The face of the target that this minibinder covers is built mostly from helices, with a short loop at Gly47 and Phe48. One end is positively charged, with Lys22, Arg25 and Lys73 close together. The middle is greasy, lined by Ala29, Ile32, Ile36, Pro55, Leu56 and Ile59. The far end holds Cys40, Thr43 and Phe48.

The target is a FUSC family protein from Bacteroidota: MEQKEPGALTNEELVQAIKKMKTTRFYDAGIIGFLIGVACYGTIKGGFGIFTFIPLVYIPIATKNTKKYTALKEQLKERGL

The binder is a 76-residue minibinder, and the first incumbent was this starting design: PPLSVEAGIAIIILLIIKMIEDIIRIIRRYREEGGSEDDMEDEIIDVIMETETKIQIVPVLVALNMEEERRRQQNQ

Predicted starting complex, target first:
């Protein structure tokens, strides 16, 4: 996921990357919601444990995906698309 | 500070209610003022992810409370 890739994309490739990243954001929200449910259940049943922290591992990944999506949208705006 | 299980559940319910209110407000603004459906969808997913980040703090705080209570019982 290198920043120099968005600037090298054709207009068609940029639009496709944005659509794919938007779908990825939707899945990220669903995955985090599921993992939070598991963390809540595990914490209530077992207390302080590995299940409590699982969503914290994924949240930075989702944040990186959101930042990439924002960068692609900024590139789209710069191109007047 | 650490949270009881009951307080944690209440906070999560309030956060979900606020998320739903924010989403409804976004949809009404889109319908009344117009605009890009793509921008509306971006705003909605942003609200959902922000809410999830806030909710995740709750089980951590509950787990800390349960661990502190366990340690106090052992140190009697």
């Amino acid at each position: 996921m290198e920043q120099k890739e968005p600037g090298a994309l054709t207009n068609e490739e940029l639009v496709q990357a944005i659509k794919k990243m938007k779908t990825t954001r939707f899945y990220d929200a669903g995955i985090i919601g599921f993992l939070i449910g598991v963390a809540c259940y595990g914490t209530i049943k077992g207390g302080f444990g590995i299940f409590t922290f699982i969503p914290l591992v994924y949240i930075p990944i989702a944040t990186k995906n959101t930042k990439k999506y924002t960068a692609l949208k900024e590139q789209l705006k710069e191109r007047g698309l | 500070p650490p949270l009881s299980v009951e307080a944690g559940i209440a906070i999560i319910i309030l956060l979900i209610i606020k998320m739903i209110e924010d989403i409804i407000r976004i949809i009404r603004r889109y319908r009344e003022e117009g605009g890009s459906e793509d921008d509306m969808e971006d705003e909605i997913i942003d609200v959902i992810m922000e809410t999830e980040t806030k909710i995740q703090i709750v089980p951590v705080l509950v787990a800390l409370n349960m661990e502190e209570e366990r340690r106090r019982q052992q140190n009697q």

Its second helix did most of the work. Asp38, Glu41, Asp42 and Asp46 faced the charged end, while residues from Met49 to Met66 ran along the greasy middle and on to the loop. Structures and binding effects alike were computed, the latter from a model's own judgement of the interface, and nothing was measured.

### Round 1: Ile12Ala, Asp38Tyr, Glu52Arg

Three swaps came together. On the binder's first helix, Ile12 only grazed the target's Cys40. On the second, Asp38 formed salt bridges with Lys22 and Lys73, and its backbone hydrogen-bonded to Lys22. Glu52 lay against Ala29, Ile32 and Ile36.

For the binder in complex with the target, the triple variant was predicted to be a strongly affinity-reducing change. The starting design remained the incumbent. The model settled on no trustworthy pose, so the new contacts are unknown. Losing Asp38's negative charge opposite two lysines may have contributed, but the swaps were not separated.

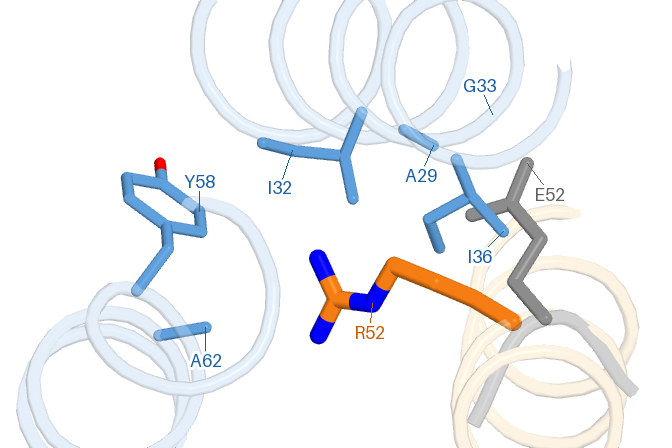
Close-up of Glu52Arg near the target's Ala29, Ile32, Gly33 and Ile36, with the old side chain gray, the new one orange and the target's residues blue. Throughout, dashed lines are the polar contacts of just the one model drawn; some don't hold up in repeat predictions, and the text doesn't count them.

### Round 2: Thr53Ile

Thr53, midway along the second helix, made only slight contact with the target's Ile59.

Mutant: Thr53Ile; predicted classification: affinity-enhancing. The swap was carried forward into a new incumbent. Ile53 now rested firmly against Ile59, probably because a larger, nonpolar side chain suits a nonpolar neighbor. Elsewhere, binder Glu52 gained a hydrogen bond to the backbone of Gly33, while Val5 lost its contact with Ile44.

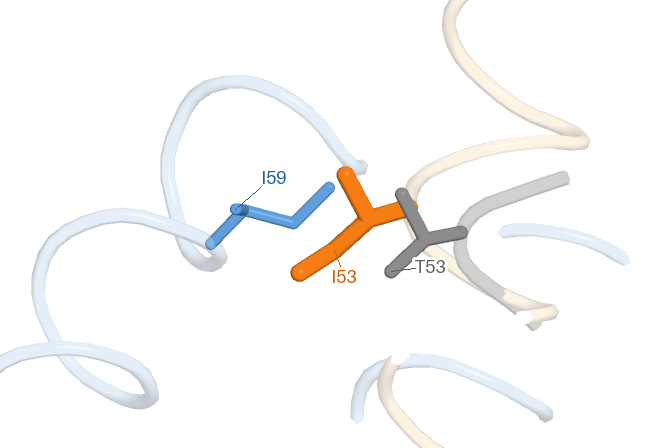
Close-up of Thr53Ile beside the target's Ile59.

### Round 3: Ile45Leu, Gln56Phe, Pro59Ala

All three positions lie on the second helix. Ile45 sat against the target's Arg25. Gln56 hydrogen-bonded to the backbone of Thr52 and touched Pro55, Leu56 and Ile59. Pro59 met Phe48, Thr52 and Phe53.

Note on the three swaps: together they were predicted to weaken affinity for the target. None was kept. Leu45 still met Arg25, and Phe56 covered Ile36 as well as its earlier nonpolar neighbors, but without the hydrogen bond. Ala59 made only a faint contact with Cys40. The small alanine left less surface to share, one possible reason among several.

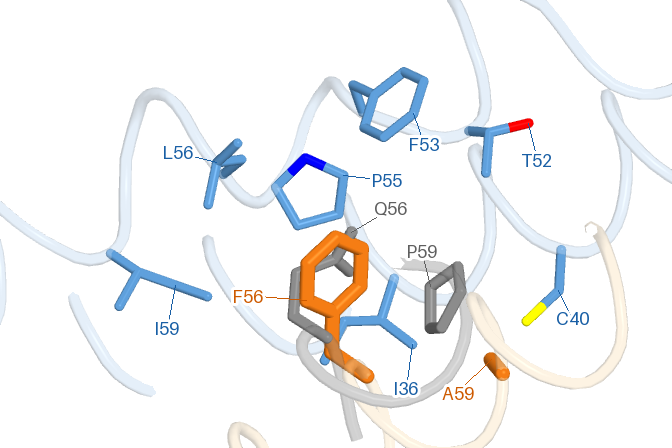
Close-up of Gln56Phe and Pro59Ala near the target's Ile36, Cys40, Thr52, Phe53, Pro55, Leu56 and Ile59.

### Round 4: Glu52Gln

Glu52 touched the target's Ala29, Ile32 and Ile36, and its side chain hydrogen-bonded to the backbone of Gly33.

With Glu52Gln introduced, the predicted verdict for binding was no change, and the incumbent stayed as it was. Gln52 hydrogen-bonded to the backbone of Ala29 instead and kept its contacts with Ile32 and Ile36. One hydrogen bond seems to have stood in for the other, with no salt bridge at stake.

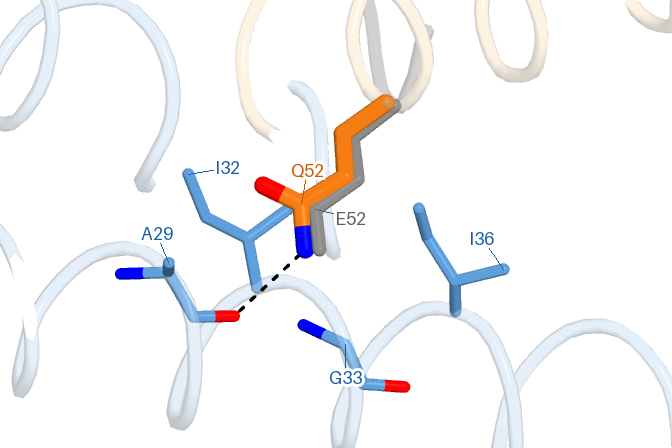
Close-up of Glu52Gln by the target's Ala29, Ile32, Gly33 and Ile36.

### Round 5: Val5Pro, Ala10Val, Glu52Gln, Pro59Ile

Glu52Gln returned with three companions. Val5 and Ala10, on the first helix, had no lasting contact with the target. Glu52 made the contacts described in round 4, and Pro59 met Phe48, Thr52 and Phe53.

Predicted binding by the four-swap variant surpassed that of the incumbent, and all four swaps were carried forward. Gln52 again bonded to the backbone of Ala29. Ile59 turned to Ala39 and Cys40, while positions 5 and 10 still touched nothing steadily. Binder Leu64 gained contact with Phe48, and Met66 with Thr43. Since Glu52Gln alone had made no difference, the gain probably needed at least one of the other swaps, but which one is unresolved.

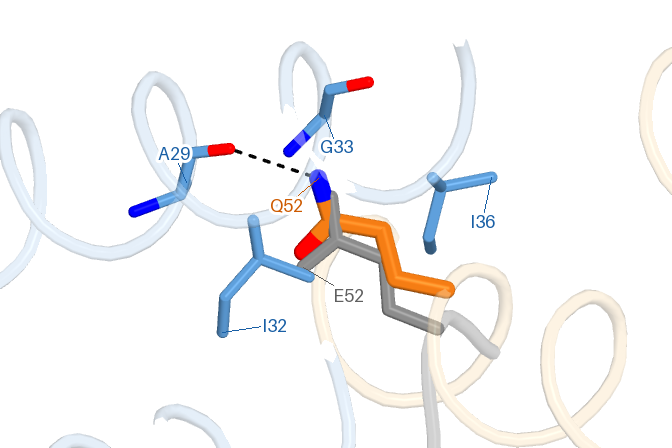
Close-up of Glu52Gln, as part of the four-swap variant, with the target's Ala29, Ile32, Gly33 and Ile36.

### Round 6: Asp42Gly

Asp42, near the start of the second helix, formed salt bridges with the target's Lys22 and Lys73. It also hydrogen-bonded to Tyr69 and lay against it.

Summary line: Asp42Gly and predicted binding to the target. Direction: steeply downward. The incumbent kept Asp42. Gly42 offered only a backbone hydrogen bond to Arg25, and neighboring Asp38 lost its salt bridge with Lys73. The likely reason is that glycine has no charged side chain to answer the lysines.

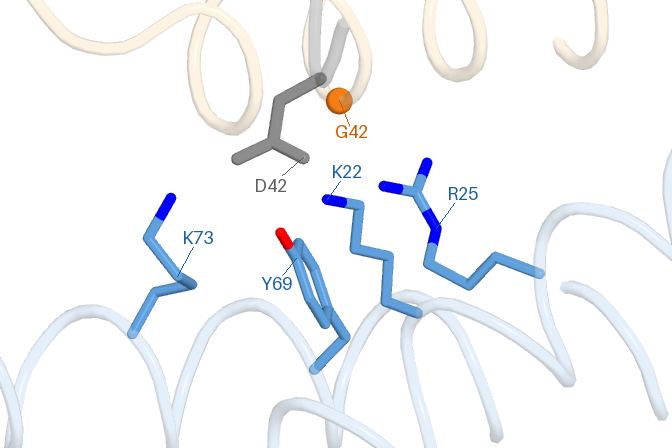
Close-up of Asp42Gly among the target's Lys22, Arg25, Tyr69 and Lys73.

### Round 7: Asp42Ala, Asp46Pro, Gln56Ile, Ala63Leu

Asp42 held the contacts just described. Asp46 formed a salt bridge with the target's Arg25. Gln56 bonded to the backbone of Thr52 and touched Pro55, Leu56 and Ile59, while Ala63 sat against Phe48 and Thr52.

For the binder in complex with the target, this four-swap variant was predicted to be a severely affinity-reducing change, and the incumbent was untouched. No reliable pose emerged to show new contacts. Two acids facing basic residues were removed at once, which likely hurt, though the share of each swap is unknown.

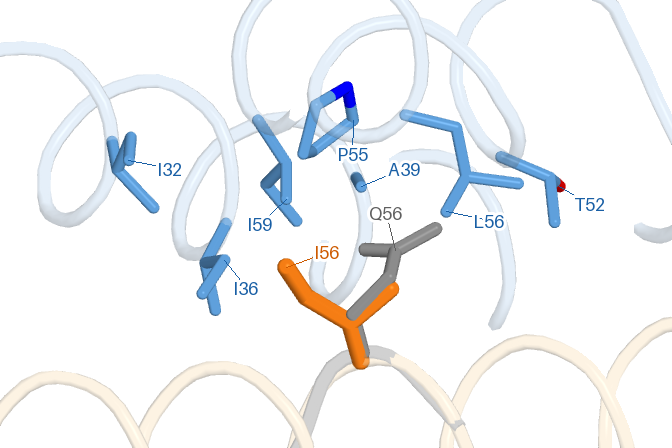
Close-up of Gln56Ile, laid onto the earlier design's pose, near the target's Ile32, Ile36, Ala39, Thr52, Pro55, Leu56 and Ile59.

### Round 8: Asp39Asn, Asp46Arg, Leu64Met, Glu67Trp

Asp39 formed a salt bridge with the target's Lys73, and Asp46 another with Arg25. Farther down the helix, Leu64 and Glu67 both rested on Phe48.

Mutant: all four swaps; predicted classification: strongly affinity-reducing. Nothing was carried forward. The modelled complex was too uncertain for contacts to be read. Asp46Arg would set a positive charge where a negative one had met Arg25, a plausible cause that the grouping leaves unproven.

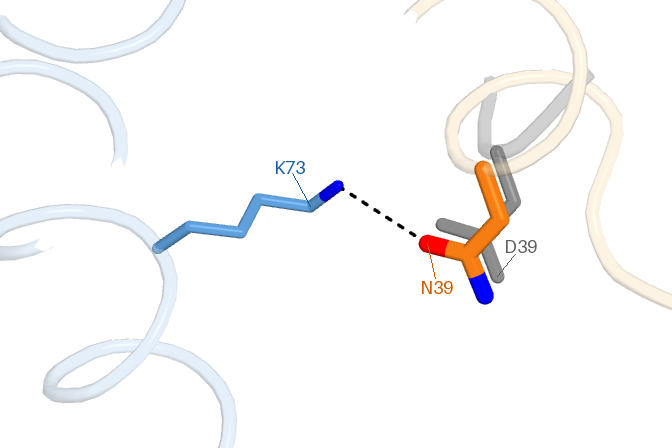
Close-up of Asp39Asn and the target's Lys73.

### Round 9: Asp38Ser, Glu41Asp, Leu64Tyr, Glu67Lys

Asp38 held Lys22 and Lys73 by salt bridges and Lys22 by a backbone hydrogen bond. Glu41 lay against Lys22 and formed a salt bridge with it. Leu64 and Glu67 touched Phe48.

Note on this set: it was predicted to weaken affinity for the target, so the incumbent stood. Ser38 kept only a hydrogen bond to Lys22, and Asp41 kept its salt bridge. Tyr64 hardly met Phe48, though Lys67 still did. Binder Met66 also lost Thr43 and Ile44. Less negative charge near the two lysines may explain part of the drop.

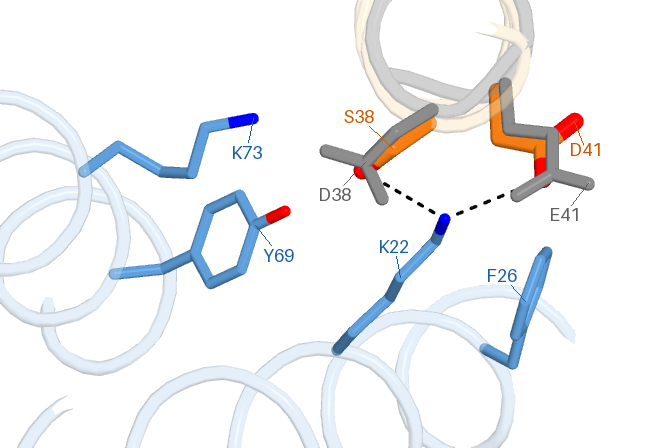
Close-up of Asp38Ser and Glu41Asp near the target's Lys22, Phe26, Tyr69 and Lys73.

### Round 10: Asp42Phe

Asp42 was tested alone again, still bridging Lys22 and Lys73 and both touching and hydrogen-bonding to Tyr69. The replacement was a large aromatic.

With Asp42Phe introduced, the predicted verdict for binding was marked impairment, and Asp42 stayed. The model gave no dependable pose. Phenylalanine could in principle stack with Tyr69, but it cannot form salt bridges with lysines, which is probably what counted.

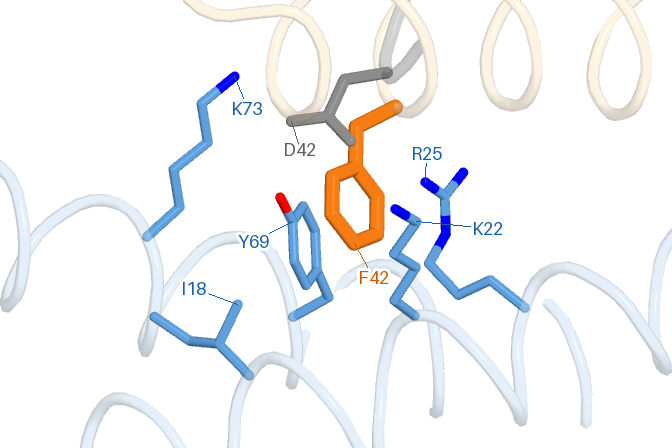
Close-up of Asp42Phe with the target's Ile18, Lys22, Arg25, Tyr69 and Lys73.

### Round 11: Met49Ile, Gln52Gly, Met66Arg

Met49 made loose contact with several target residues, among them Arg25, Asp28, Ala29 and Ile32. Gln52 bonded to the backbone of Ala29 and covered Ile32 and Ile36. Met66 touched Thr43 and Ile44.

Predicted binding by the triple variant trailed that of the incumbent by a wide margin, and no swap was kept. Ile49 did settle against Ala29 and Ile32, but Gly52 barely reached Ile32 and Ile36, and Arg66 moved to Phe48. Binder Ile59 also lost Ala39 and Cys40. Glycine's missing side chain is a likely contributor, not an isolated one.

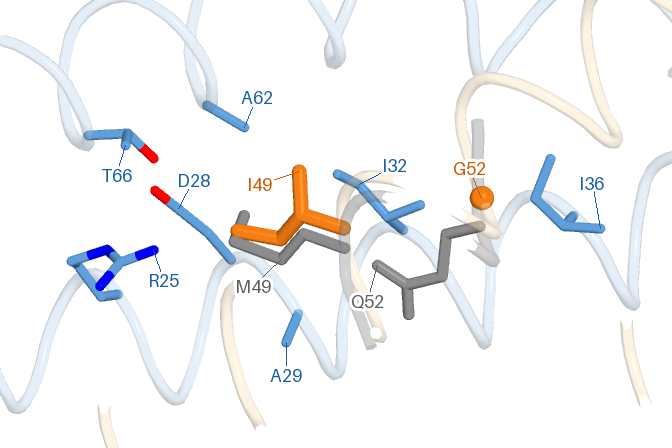
Close-up of Met49Ile and Gln52Gly by the target's Arg25, Asp28, Ala29, Ile32 and Ile36.

### Round 12: Asp46Ala

Asp46, one of the acids at the charged end, held its salt bridge with the target's Arg25. Here it was swapped alone.

Summary line: Asp46Ala and predicted binding to the target. Direction: sharply downward. Asp46 stayed in the incumbent. Ala46 only brushed Arg25, and Asp42 lost its salt bridge with Lys22. Alanine carries no charge to pair with arginine, which probably accounts for much of the loss.

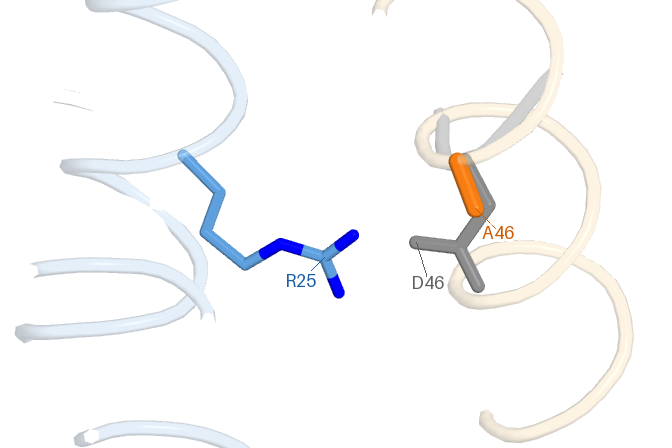
Close-up of Asp46Ala facing the target's Arg25.

### Round 13: Met49Phe, Gln56Glu, Val60Ile

Met49 still made its loose contacts around Arg25 and Ala29. Gln56 bonded to the backbone of Thr52 and touched Pro55, Leu56 and Ile59. Val60 rested on Phe53.

For the binder in complex with the target, this triple variant was predicted to be an affinity-enhancing change, and all three swaps joined the incumbent. Phe49 lay firmly against Arg25, Asp28, Ala29 and Ile32, and Ile60 reached Leu56 as well as Phe53. Glu56 kept Pro55 and Leu56 but lost the hydrogen bond. The larger nonpolar side chains at 49 and 60 may have outweighed that loss.

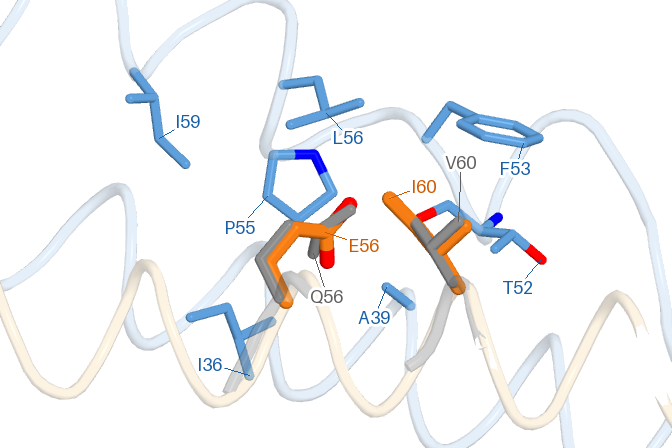
Close-up of Gln56Glu and Val60Ile near the target's Thr52, Phe53, Pro55, Leu56 and Ile59.

### Round 14: Pro1Gly

Pro1 sits in the loose leading end of the binder, with no steady contact to the target.

Mutant: Pro1Gly; predicted classification: affinity-enhancing. Gly1 entered the incumbent. It touched the target no more than proline had, so the contacts offer no explanation for the gain.

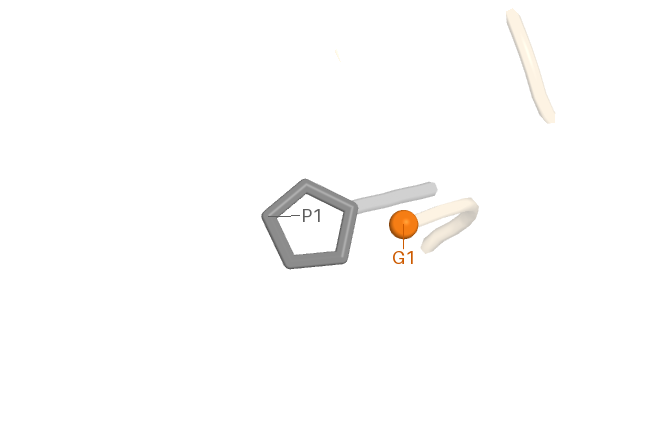
Close-up of Pro1Gly, with no target residue close enough to be drawn.

### Round 15: Asp38Gly, Glu56Lys, Ala63Ser, Glu67Met

Asp38 bridged the target's Lys22 and Lys73. Glu56 lay on Pro55 and Leu56, Ala63 on Phe48 and Thr52, and Glu67 on Phe48.

Note on these four swaps: they were predicted to weaken affinity for the target greatly. The incumbent was unchanged. With no credible pose, the new contacts cannot be described. Loss of Asp38's charge is again a reasonable suspect, but only one of four.

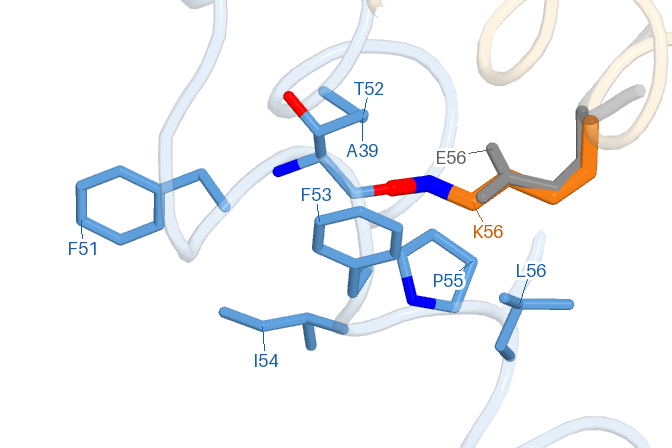
Close-up of Glu56Lys near the target's Ala39, Thr52, Phe53, Pro55 and Leu56.

### Round 16: Glu41Gln

Glu41 rested against the target's Lys22 and formed a salt bridge with it.

With Glu41Gln introduced, the predicted verdict for binding was no change, and the incumbent kept Glu41. Gln41 stayed against Lys22 and replaced the salt bridge with a hydrogen bond. That polar contact was apparently enough here, perhaps because other acids also serve Lys22.

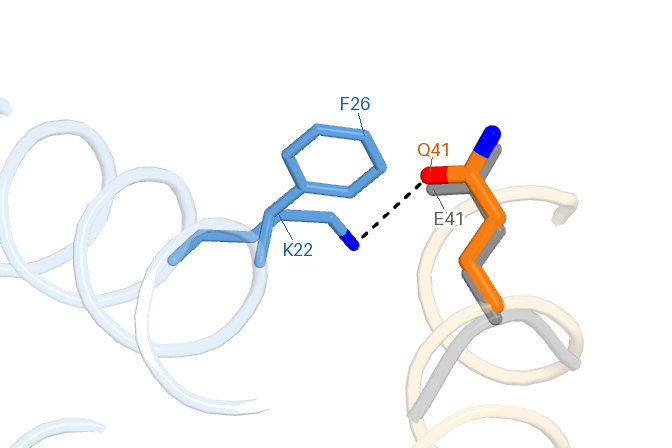
Close-up of Glu41Gln beside the target's Lys22 and Phe26.

### Round 17: Glu56Gln

This swap restored the original residue at position 56, where Glu56 touched the target's Pro55 and Leu56.

Predicted binding by the Glu56Gln variant resembled that of the incumbent, which kept Glu56. Gln56 regained the hydrogen bond to the backbone of Thr52 and held Pro55 and Leu56, while binder Ile53 lost Ile59. The gain and the loss may have roughly cancelled.

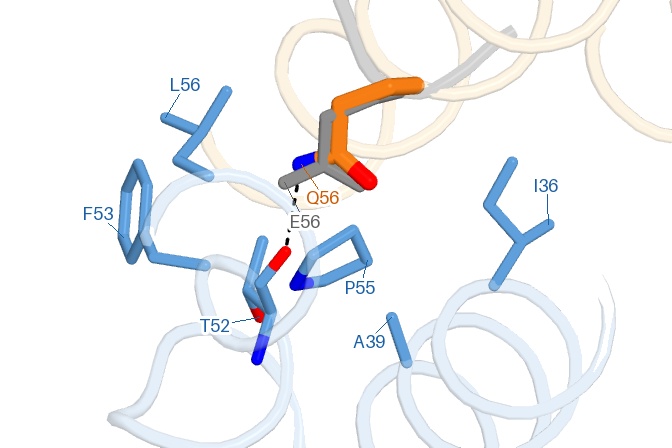
Close-up of Glu56Gln with the target's Ile36, Ala39, Thr52, Phe53, Pro55 and Leu56.

### The design that emerged

The best design overall was the incumbent set in round 14, predicted to bind far better than the start. It carries Pro1Gly, Val5Pro, Ala10Val, Met49Phe, Glu52Gln, Thr53Ile, Gln56Glu, Pro59Ile and Val60Ile: GPLSPEAGIVIIILLIIKMIEDIIRIIRRYREEGGSEDDMEDEIIDVIFETQIKIEIVIILVALNMEEERRRQQNQ

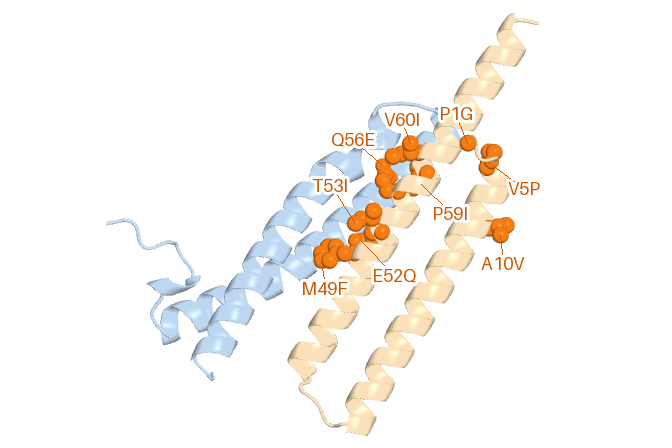
The whole final complex, with the target pale blue, the binder pale orange and the side chains that differ from the start shown as orange spheres.

### What this target wants from a binder

The predictions favor acids at the charged end. Asp42, facing Lys22, Lys73 and Tyr69, and Asp46, facing Arg25, have the clearest support, since replacing either alone was costly. Asp38 and Asp39 look worth keeping for the same reason, but they were changed only within groups. Position 41 is more tolerant: glutamine matched glutamate.

Along the greasy middle, the predictions favor nonpolar side chains that fill space. Isoleucine at 53 has direct support. Phenylalanine at 49 and isoleucine at 59 and 60 arrived in winning groups, so their separate worth is unproven. At 52, glutamine and glutamate were interchangeable when tested alone, as they were at 56. Arginine or glycine at 52, and phenylalanine, isoleucine or lysine at 56, appeared only in losing groups.

Near Phe48, keeping Ala63, Leu64, Met66 and Glu67 is the cautious choice, because every set that changed them fared worse, though none was tested alone. Above all, avoid removing the acids that face Lys22, Arg25 and Lys73, and be wary of placing positive charge there. The gain from glycine at position 1 is a reminder that some predicted effects have no visible cause at the interface.